The target was the endoribonuclease VapD homolog from Neisseria gonorrhoeae, taken as this sequence: MYAISFDLVVADTAQNHPKGISQAYADIGYTLRKFGFTRIQGSLYTCQNEDMANLFSAINELKALPWFPSSVRDIRAFRIEQWSDFTSLVKS

The starting design was a 68-residue minibinder: SMSPFEKFARFSRMVEKMSLEEMRQLFRRMQRALEQGDEEFWAKLGFNRREFSQALSFLAYLVRKREQ

Predicted structure:
Amino acid sequence: MYAISFDLVVADTAQNHPKGISQAYADIGYTLRKFGFTRIQGSLYTCQNEDMANLFSAINELKALPWFPSSVRDIRAFRIEQWSDFTSLVKS
Amino acid sequence: SMSPFEKFARFSRMVEKMSLEEMRQLFRRMQRALEQGDEEFWAKLGFNRREFSQALSFLAYLVRKREQ
Repeated sequence: MYAISFDLVVADTAQNHPKGISQAYADIGYTLRKFGFTRIQGSLYTCQNEDMANLFSAINELKALPWFPSSVRDIRAFRIEQWSDFTSLVKS
Repeated sequence: SMSPFEKFARFSRMVEKMSLEEMRQLFRRMQRALEQGDEEFWAKLGFNRREFSQALSFLAYLVRKREQ
């Protein structure tokens, strides 16, 4: 699967987004969901479809948000071969 | 060597500098190359066939966005 991970600069996001930081995260989620990316935790999103056109189109849609380029600290993509959720193991 | 993501990013930067007409001309040329099996053409871009087909799909997306 492909993954996207990003960090927002909170102060810049709050200044640049017309409706504030919580709405900024919601808008990113809405944007990425159109390309099949679902949130795993925090600012980490994954998509089962390993199509680079889909990945780059999703990234370009984020770039097209007027507030995003000036508010993002970094954004990275990577391929995940295997992952597991150890939450229940750790909490048992 | 260059990863598939890095090759795609280079392609993206190249087409970003193009006018809409230049992007349409490139799209038609790439579409023809894929149809004709022109391996020399996509090898010059640093792509294999699969990567080239995906680059064509991405270019189609960019053209549609510019036309909106």

The site combined a hydrophobic patch with a polar rim. Target Met52, Ala53, Leu55 and Phe56 formed the helical part of the patch, joined by strand residues Tyr2, Ala77 and Phe78. Around them lay the target's acidic loop residues Glu50 and Asp51 and its helical residues Ser57, Asn60, Glu61 and Lys63. The binder met this surface with helices 1 and 4. All structures and outcomes were computed rather than measured, so every binding effect is a prediction.

The first step was Gln54Glu, in binder helix 4, and the predicted hold on the target was neither firmer nor looser. Glutamate still lay against target Met52, but it put a negative charge near target Asp51, and binder Arg50 lost its hydrogen bond to the backbone of target Glu50. Neither change appeared costly. The starting sequence remained the working design, which only an improvement would replace.

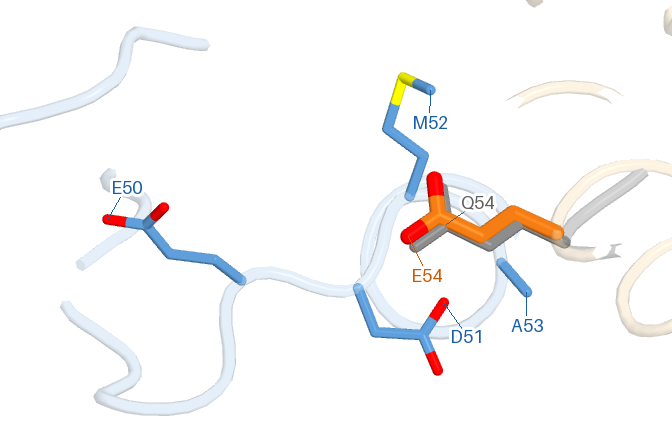
Gln54Glu near target Glu50, Asp51 and Met52, with the old side chain gray, the new one orange and target residues blue. Throughout, dashed lines are the polar contacts of just the one model drawn; a bond that most other predictions lack is treated as absent in the text.

With Phe5Leu/Arg50Asn, predicted binding persisted unchanged. In helix 1, binder Phe5 had reached target Tyr2, Met52, Leu55, Ala77 and Phe78, while the smaller leucine kept only Tyr2 and Met52. Binder Asn50 did not maintain the bond to target Glu50. New hydrogen bonds, from binder Glu16 to target Asn60 and from binder Gln54 to the target Met52 backbone, may have compensated.

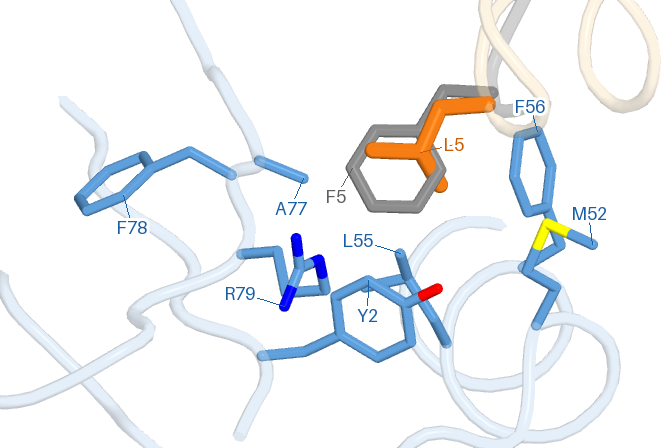
Phe5Leu with target Tyr2, Met52, Leu55, Ala77 and Phe78.

Phe8Trp/Gln54Leu gave a far worse predicted binder. Phe8, in binder helix 1, had rested on target Met52, Ala53 and Phe56, and binder Gln54 on the same methionine. The variant could not be placed reliably. The larger indole may have crowded the patch, although its effect could not be separated from that of the leucine.

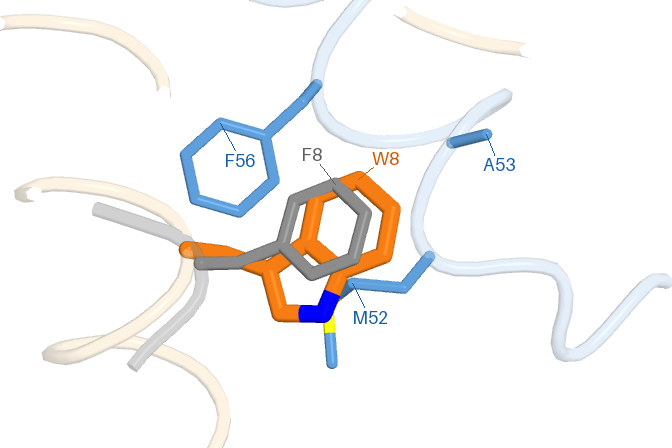
Phe8Trp with target Met52, Ala53 and Phe56.

Modeling estimated that Phe5Arg/Phe8Val greatly diminished binding. Both binder rings had covered the hydrophobic patch, and without them no dependable binding arrangement emerged. Burying an arginine charge is generally expensive, and valine offers much less surface than phenylalanine, so either mutation could have contributed.

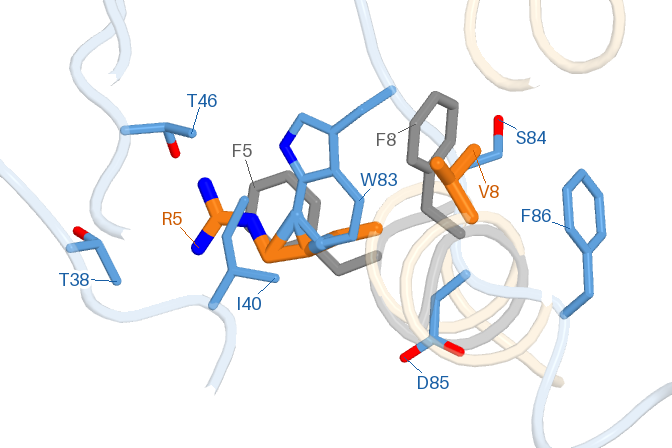
Phe5Arg/Phe8Val, with the old binder laid onto the new pose, near target Thr38, Ile40, Trp83 and Phe86.

The sequence containing Ala9Trp/Tyr61His was predicted to bind more loosely. In helix 1, binder Trp9 touched target Phe56 as alanine had. In helix 4, binder His61 kept tyrosine's contacts with target Ser57 and Glu61, including the hydrogen bond, and added target Phe35. However, binder Pro4 left target Met52, and binder Phe5 left target Ala77 and Phe78. The bulky tryptophan may have shifted helix 1, but it was not tested alone.

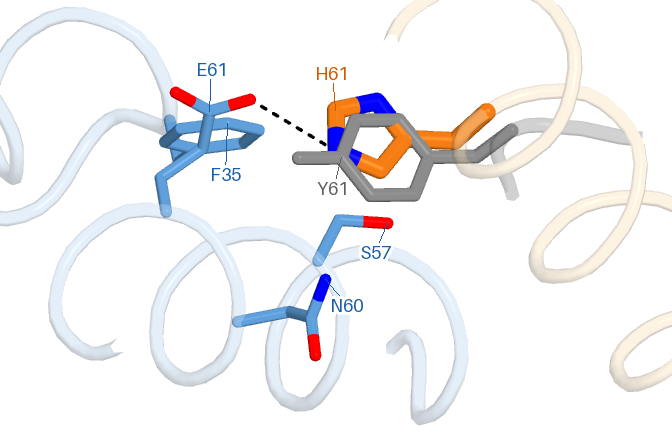
Tyr61His with target Phe35, Ser57, Asn60 and Glu61.

Judged against the working design, the Ser12Leu/Phe58His variant had a far looser predicted hold. Binder Ser12 had touched target Phe56 from helix 1, while binder Phe58 had spanned target Ala53, Phe56, Ser57 and Asn60 from helix 4. The new complex was too uncertain to interpret. Crowding by leucine and a more polar ring on the patch were both plausible causes.

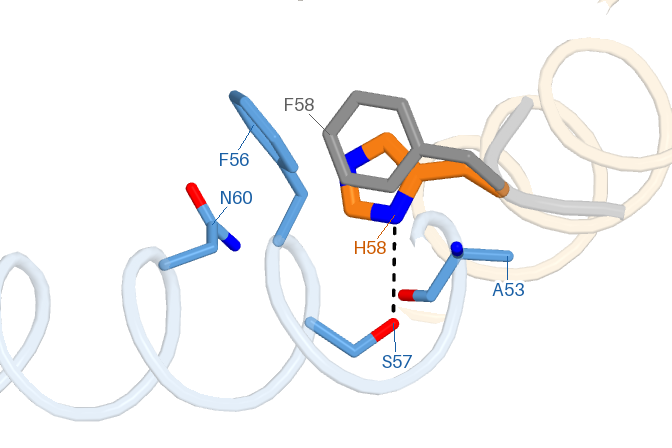
Phe58His with target Ala53, Phe56, Ser57 and Asn60.

With Phe8Tyr, predicted binding deteriorated sharply, and the binder found no convincing position on the target. The only addition was a hydroxyl, which suggested that the space beside target Met52, Ala53 and Phe56 had little tolerance for extra length or a buried polar group.

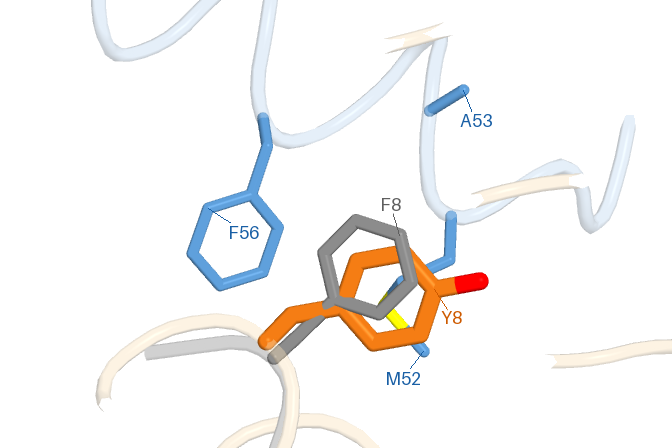
Phe8Tyr with target Met52, Ala53 and Phe56.

Gln54Glu/Phe58Tyr brought no real change in predicted binding. Binder Tyr58 stayed on target Ala53 and Phe56 and formed a hydrogen bond with target Asn60, as did binder Tyr61 and Lys65. Binder Glu54, meanwhile, moved from target Met52 to the like-charged Asp51. Gains and losses may have canceled, and the pair was not kept.

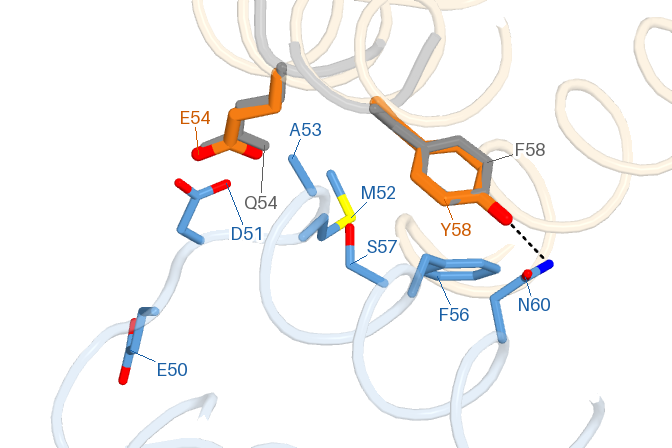
Gln54Glu/Phe58Tyr with target Asp51, Met52, Ala53, Phe56 and Asn60.

Pro4Phe/Tyr61Lys was estimated to leave binding about where it was. Binder Phe4 took over proline's helix 1 contact with target Met52. Binder Lys61 only grazed target Ala53, Asn54 and Ser57, giving up tyrosine's hydrogen bond to target Glu61, and the salt bridge from binder Glu16 to target Lys63 also disappeared. Either these rim contacts mattered little or the larger residue at position 4 offset their loss.

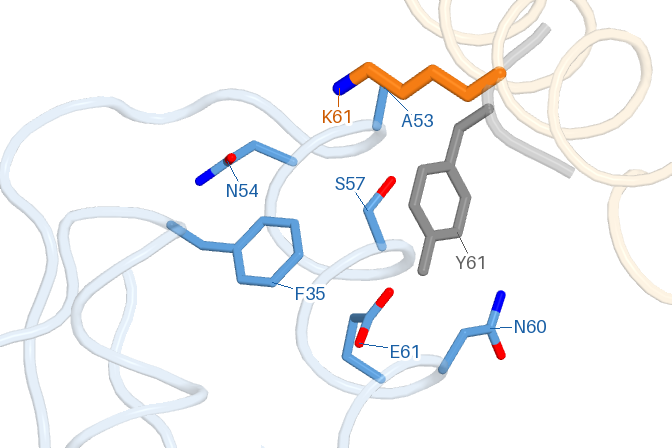
Tyr61Lys with target Ala53, Asn54, Ser57 and Glu61.

The sequence containing Phe52His bound more loosely in the prediction. Neither side chain at this binder helix 4 position made steady contact with the target, yet binder Pro4, Phe8 and Arg50 lost their respective contacts with target Met52, Ala53 and Glu50. The effect was probably indirect, perhaps because phenylalanine supported the binder's own fold.

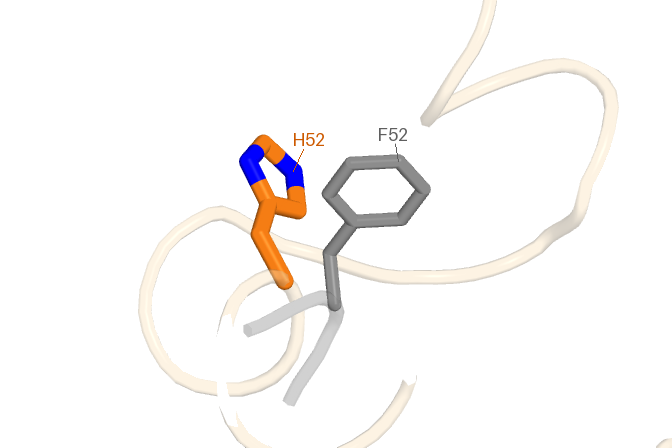
Phe52His in the binder, with no target residue close enough to be drawn.

The modeled hold of Arg50Lys was neither firmer nor looser than that of the working design. Lysine, in binder helix 4, kept the positive charge but lost the hydrogen bond to the target Glu50 backbone. Together with the earlier asparagine variant, this suggested that the bond was dispensable.

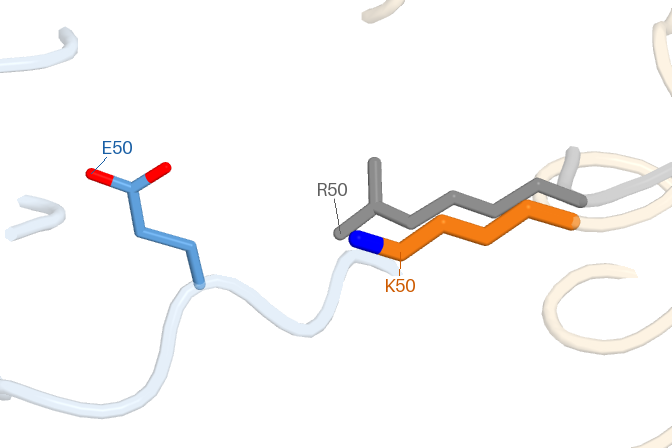
Arg50Lys with target Glu50.

With Phe8Met, predicted binding improved. Binder Met8 lay against target Met52 and Phe56 but no longer touched Ala53, and binder Tyr61 gained contact with target Asn60. A flexible, unbranched hydrophobic chain probably fitted this space better than a rigid ring. That reading agreed with the losses in the tyrosine and tryptophan variants, while valine may have been too short. The Met8 variant became the working design.

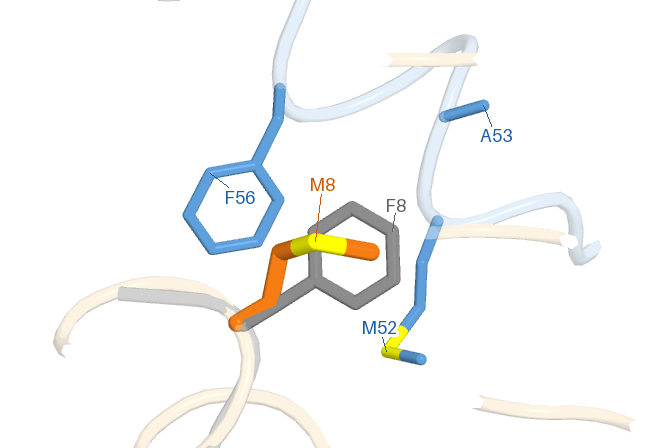
Phe8Met with target Met52, Ala53 and Phe56.

Gln54Glu, now alongside Met8, produced no appreciable change in predicted binding. Glutamate stayed against target Met52 and added a hydrogen bond to its backbone, but again sat near target Asp51. Repulsion may have offset the new bond, and the mutation was left behind.

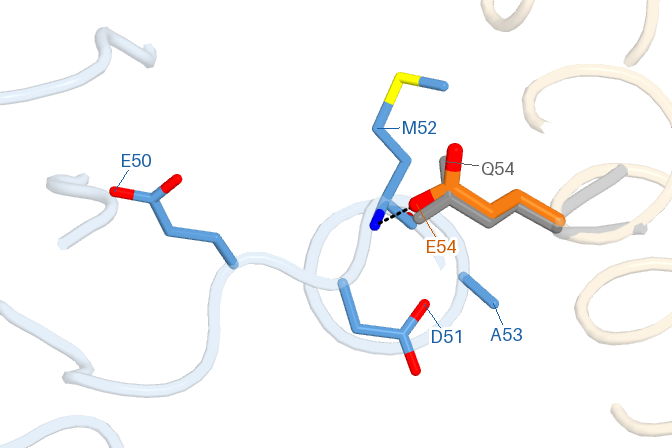
Gln54Glu with target Glu50, Asp51, Met52 and Ala53.

The computed estimate for Lys44Arg/Gln54Glu was that binding did not change. Binder position 44, in helix 3, had no lasting target contact with either basic residue. Binder Glu54 repeated its backbone bond to target Met52 and its approach to target Asp51, so the conservative swap seemed to add nothing.

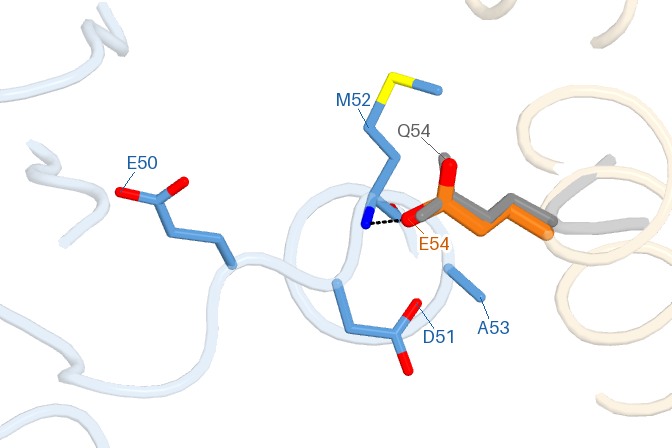
Gln54Glu beside target Glu50, Asp51, Met52 and Ala53.

The sequence containing Phe58Met was predicted to bind far more loosely. The binder's ring had covered target Ala53, Phe56 and Ser57, and with methionine no trustworthy complex was obtained. Unlike binder position 8, this position seemed to need a broad, rigid aromatic face.

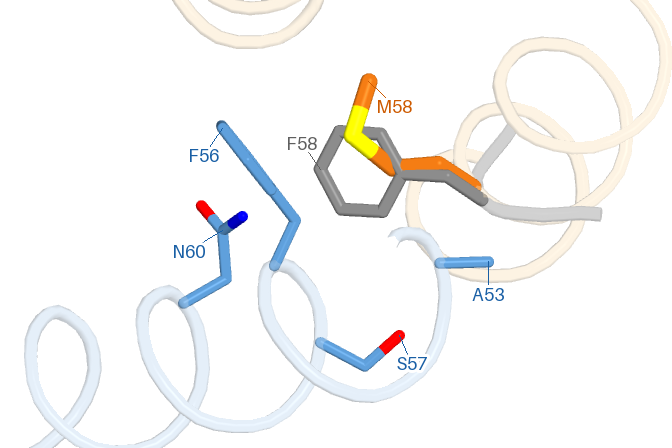
Phe58Met with target Ala53, Phe56, Ser57 and Asn60.

Compared with the working design, Phe5Ile had a much looser modeled hold. Isoleucine touched only target Phe56, abandoning Tyr2, Met52, Leu55, Ala77 and Phe78. Binder Phe58 and Tyr61 also lost contacts along the rim. Leucine had been tolerated here, though with a second mutation and before Met8 was adopted, so branching next to the backbone may have been the difficulty more than loss of the ring.

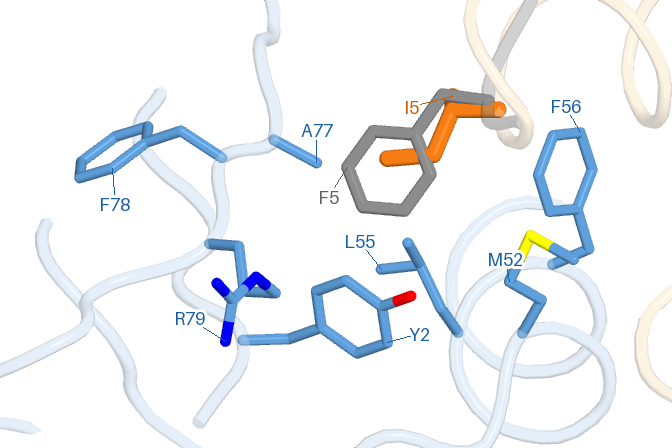
Phe5Ile with target Tyr2, Met52, Leu55, Phe56 and Phe78.

Phe58Tyr yielded a slightly better predicted binder. Tyrosine preserved the ring's contacts with target Ala53, Phe56 and Ser57, and neighboring binder Tyr61 gained a hydrogen bond to target Asn60. The hydroxyl may have suited this border between patch and rim, although it showed no hydrogen bond of its own to the target. Tyr58 joined Met8 in the working design.

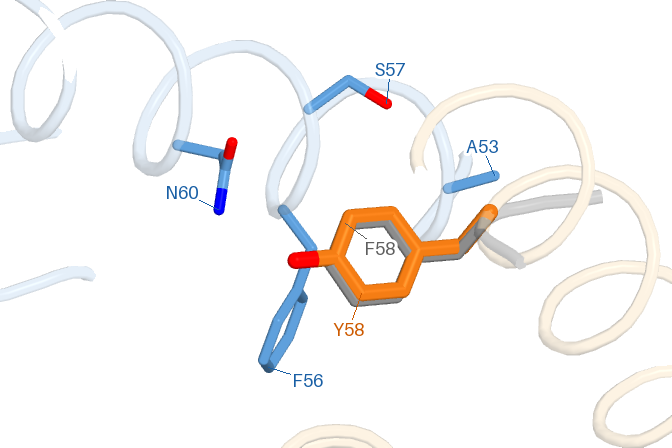
Phe58Tyr with target Ala53, Phe56, Ser57 and Asn60.

Modeling indicated that Ala9Ile/Gln31Arg boosted binding. Binder Ile9 met target Phe56 as alanine had, and binder Gln54 gained a hydrogen bond to the target Met52 backbone. Position 31, in binder helix 2, had no steady target contact before or after. Isoleucine may have covered the target ring more fully without tryptophan's bulk, but neither mutation was isolated. Both were carried forward.

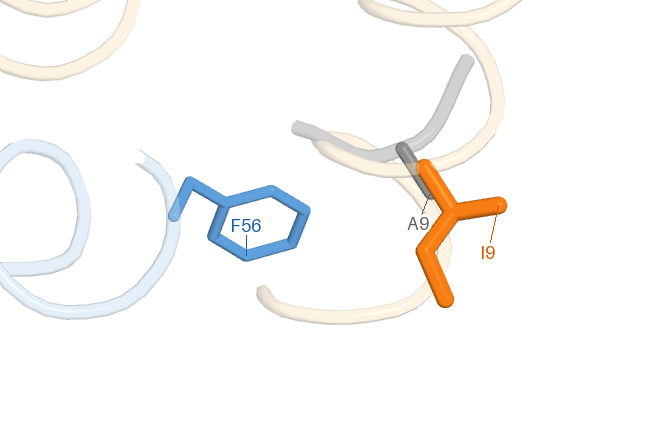
Ala9Ile with target Phe56.

With the reversion Tyr58Phe, predicted binding deteriorated. Phenylalanine touched the same target residues, Ala53, Phe56 and Ser57, while binder Gln54 lost its bond to the target Met52 backbone. The ring's own contacts did not explain the difference, but the step supported the earlier preference for tyrosine, which was retained.

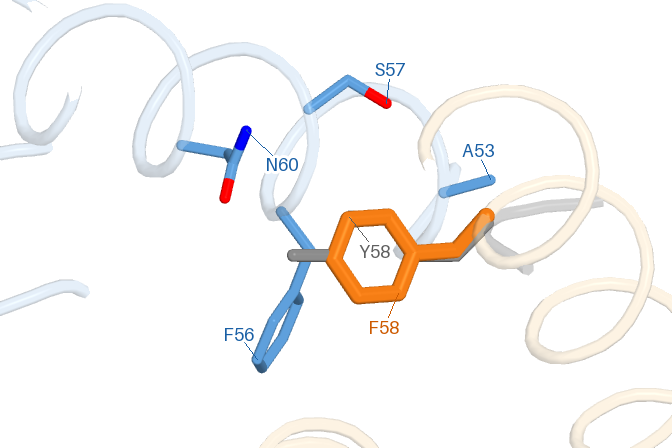
Tyr58Phe with target Ala53, Phe56, Ser57 and Asn60.

The best design overall carried Phe8Met/Ala9Ile/Gln31Arg/Phe58Tyr. It had a confidently modeled interface and was predicted to bind far better than the start.

Its sequence was: SMSPFEKMIRFSRMVEKMSLEEMRQLFRRMRRALEQGDEEFWAKLGFNRREFSQALSYLAYLVRKREQ

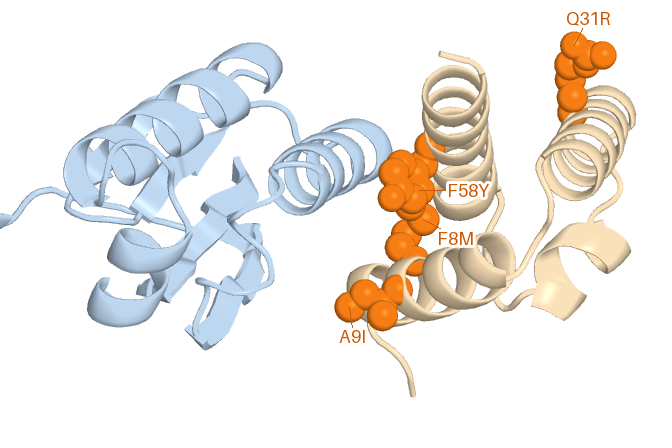
The whole final complex, with the target pale blue, the binder pale orange and side chains that differ from the start as orange spheres.

The predictions favored a binder that covered the patch around target Met52 and Phe56 with closely fitted side chains at positions 5, 8, 9 and 58. At binder position 5, phenylalanine reached furthest across the target's strand residues, and leucine was tolerated in one pairing. Position 8 did best with flexible, nonpolar methionine, and position 58 with a six-membered aromatic ring, preferably tyrosine. Isoleucine at position 9 was favored, with the caveat that it arrived together with Arg31.

The rim appeared more forgiving. In the final model, binder Tyr61 formed hydrogen bonds with target Asn60 and Glu61, and binder Glu16 and Lys65 formed salt bridges with target Lys63 and Glu61, respectively. Some rim contacts could nevertheless be lost without a net predicted penalty, and glutamate at binder position 54 offered no gain. The predictions argued against tyrosine at binder position 8, isoleucine at 5, methionine at 58 and histidine in place of binder Phe52. On the weaker evidence of paired mutations, they also discouraged tryptophan at 8 or 9, valine at 8, arginine at 5, leucine at 12 and histidine at 58.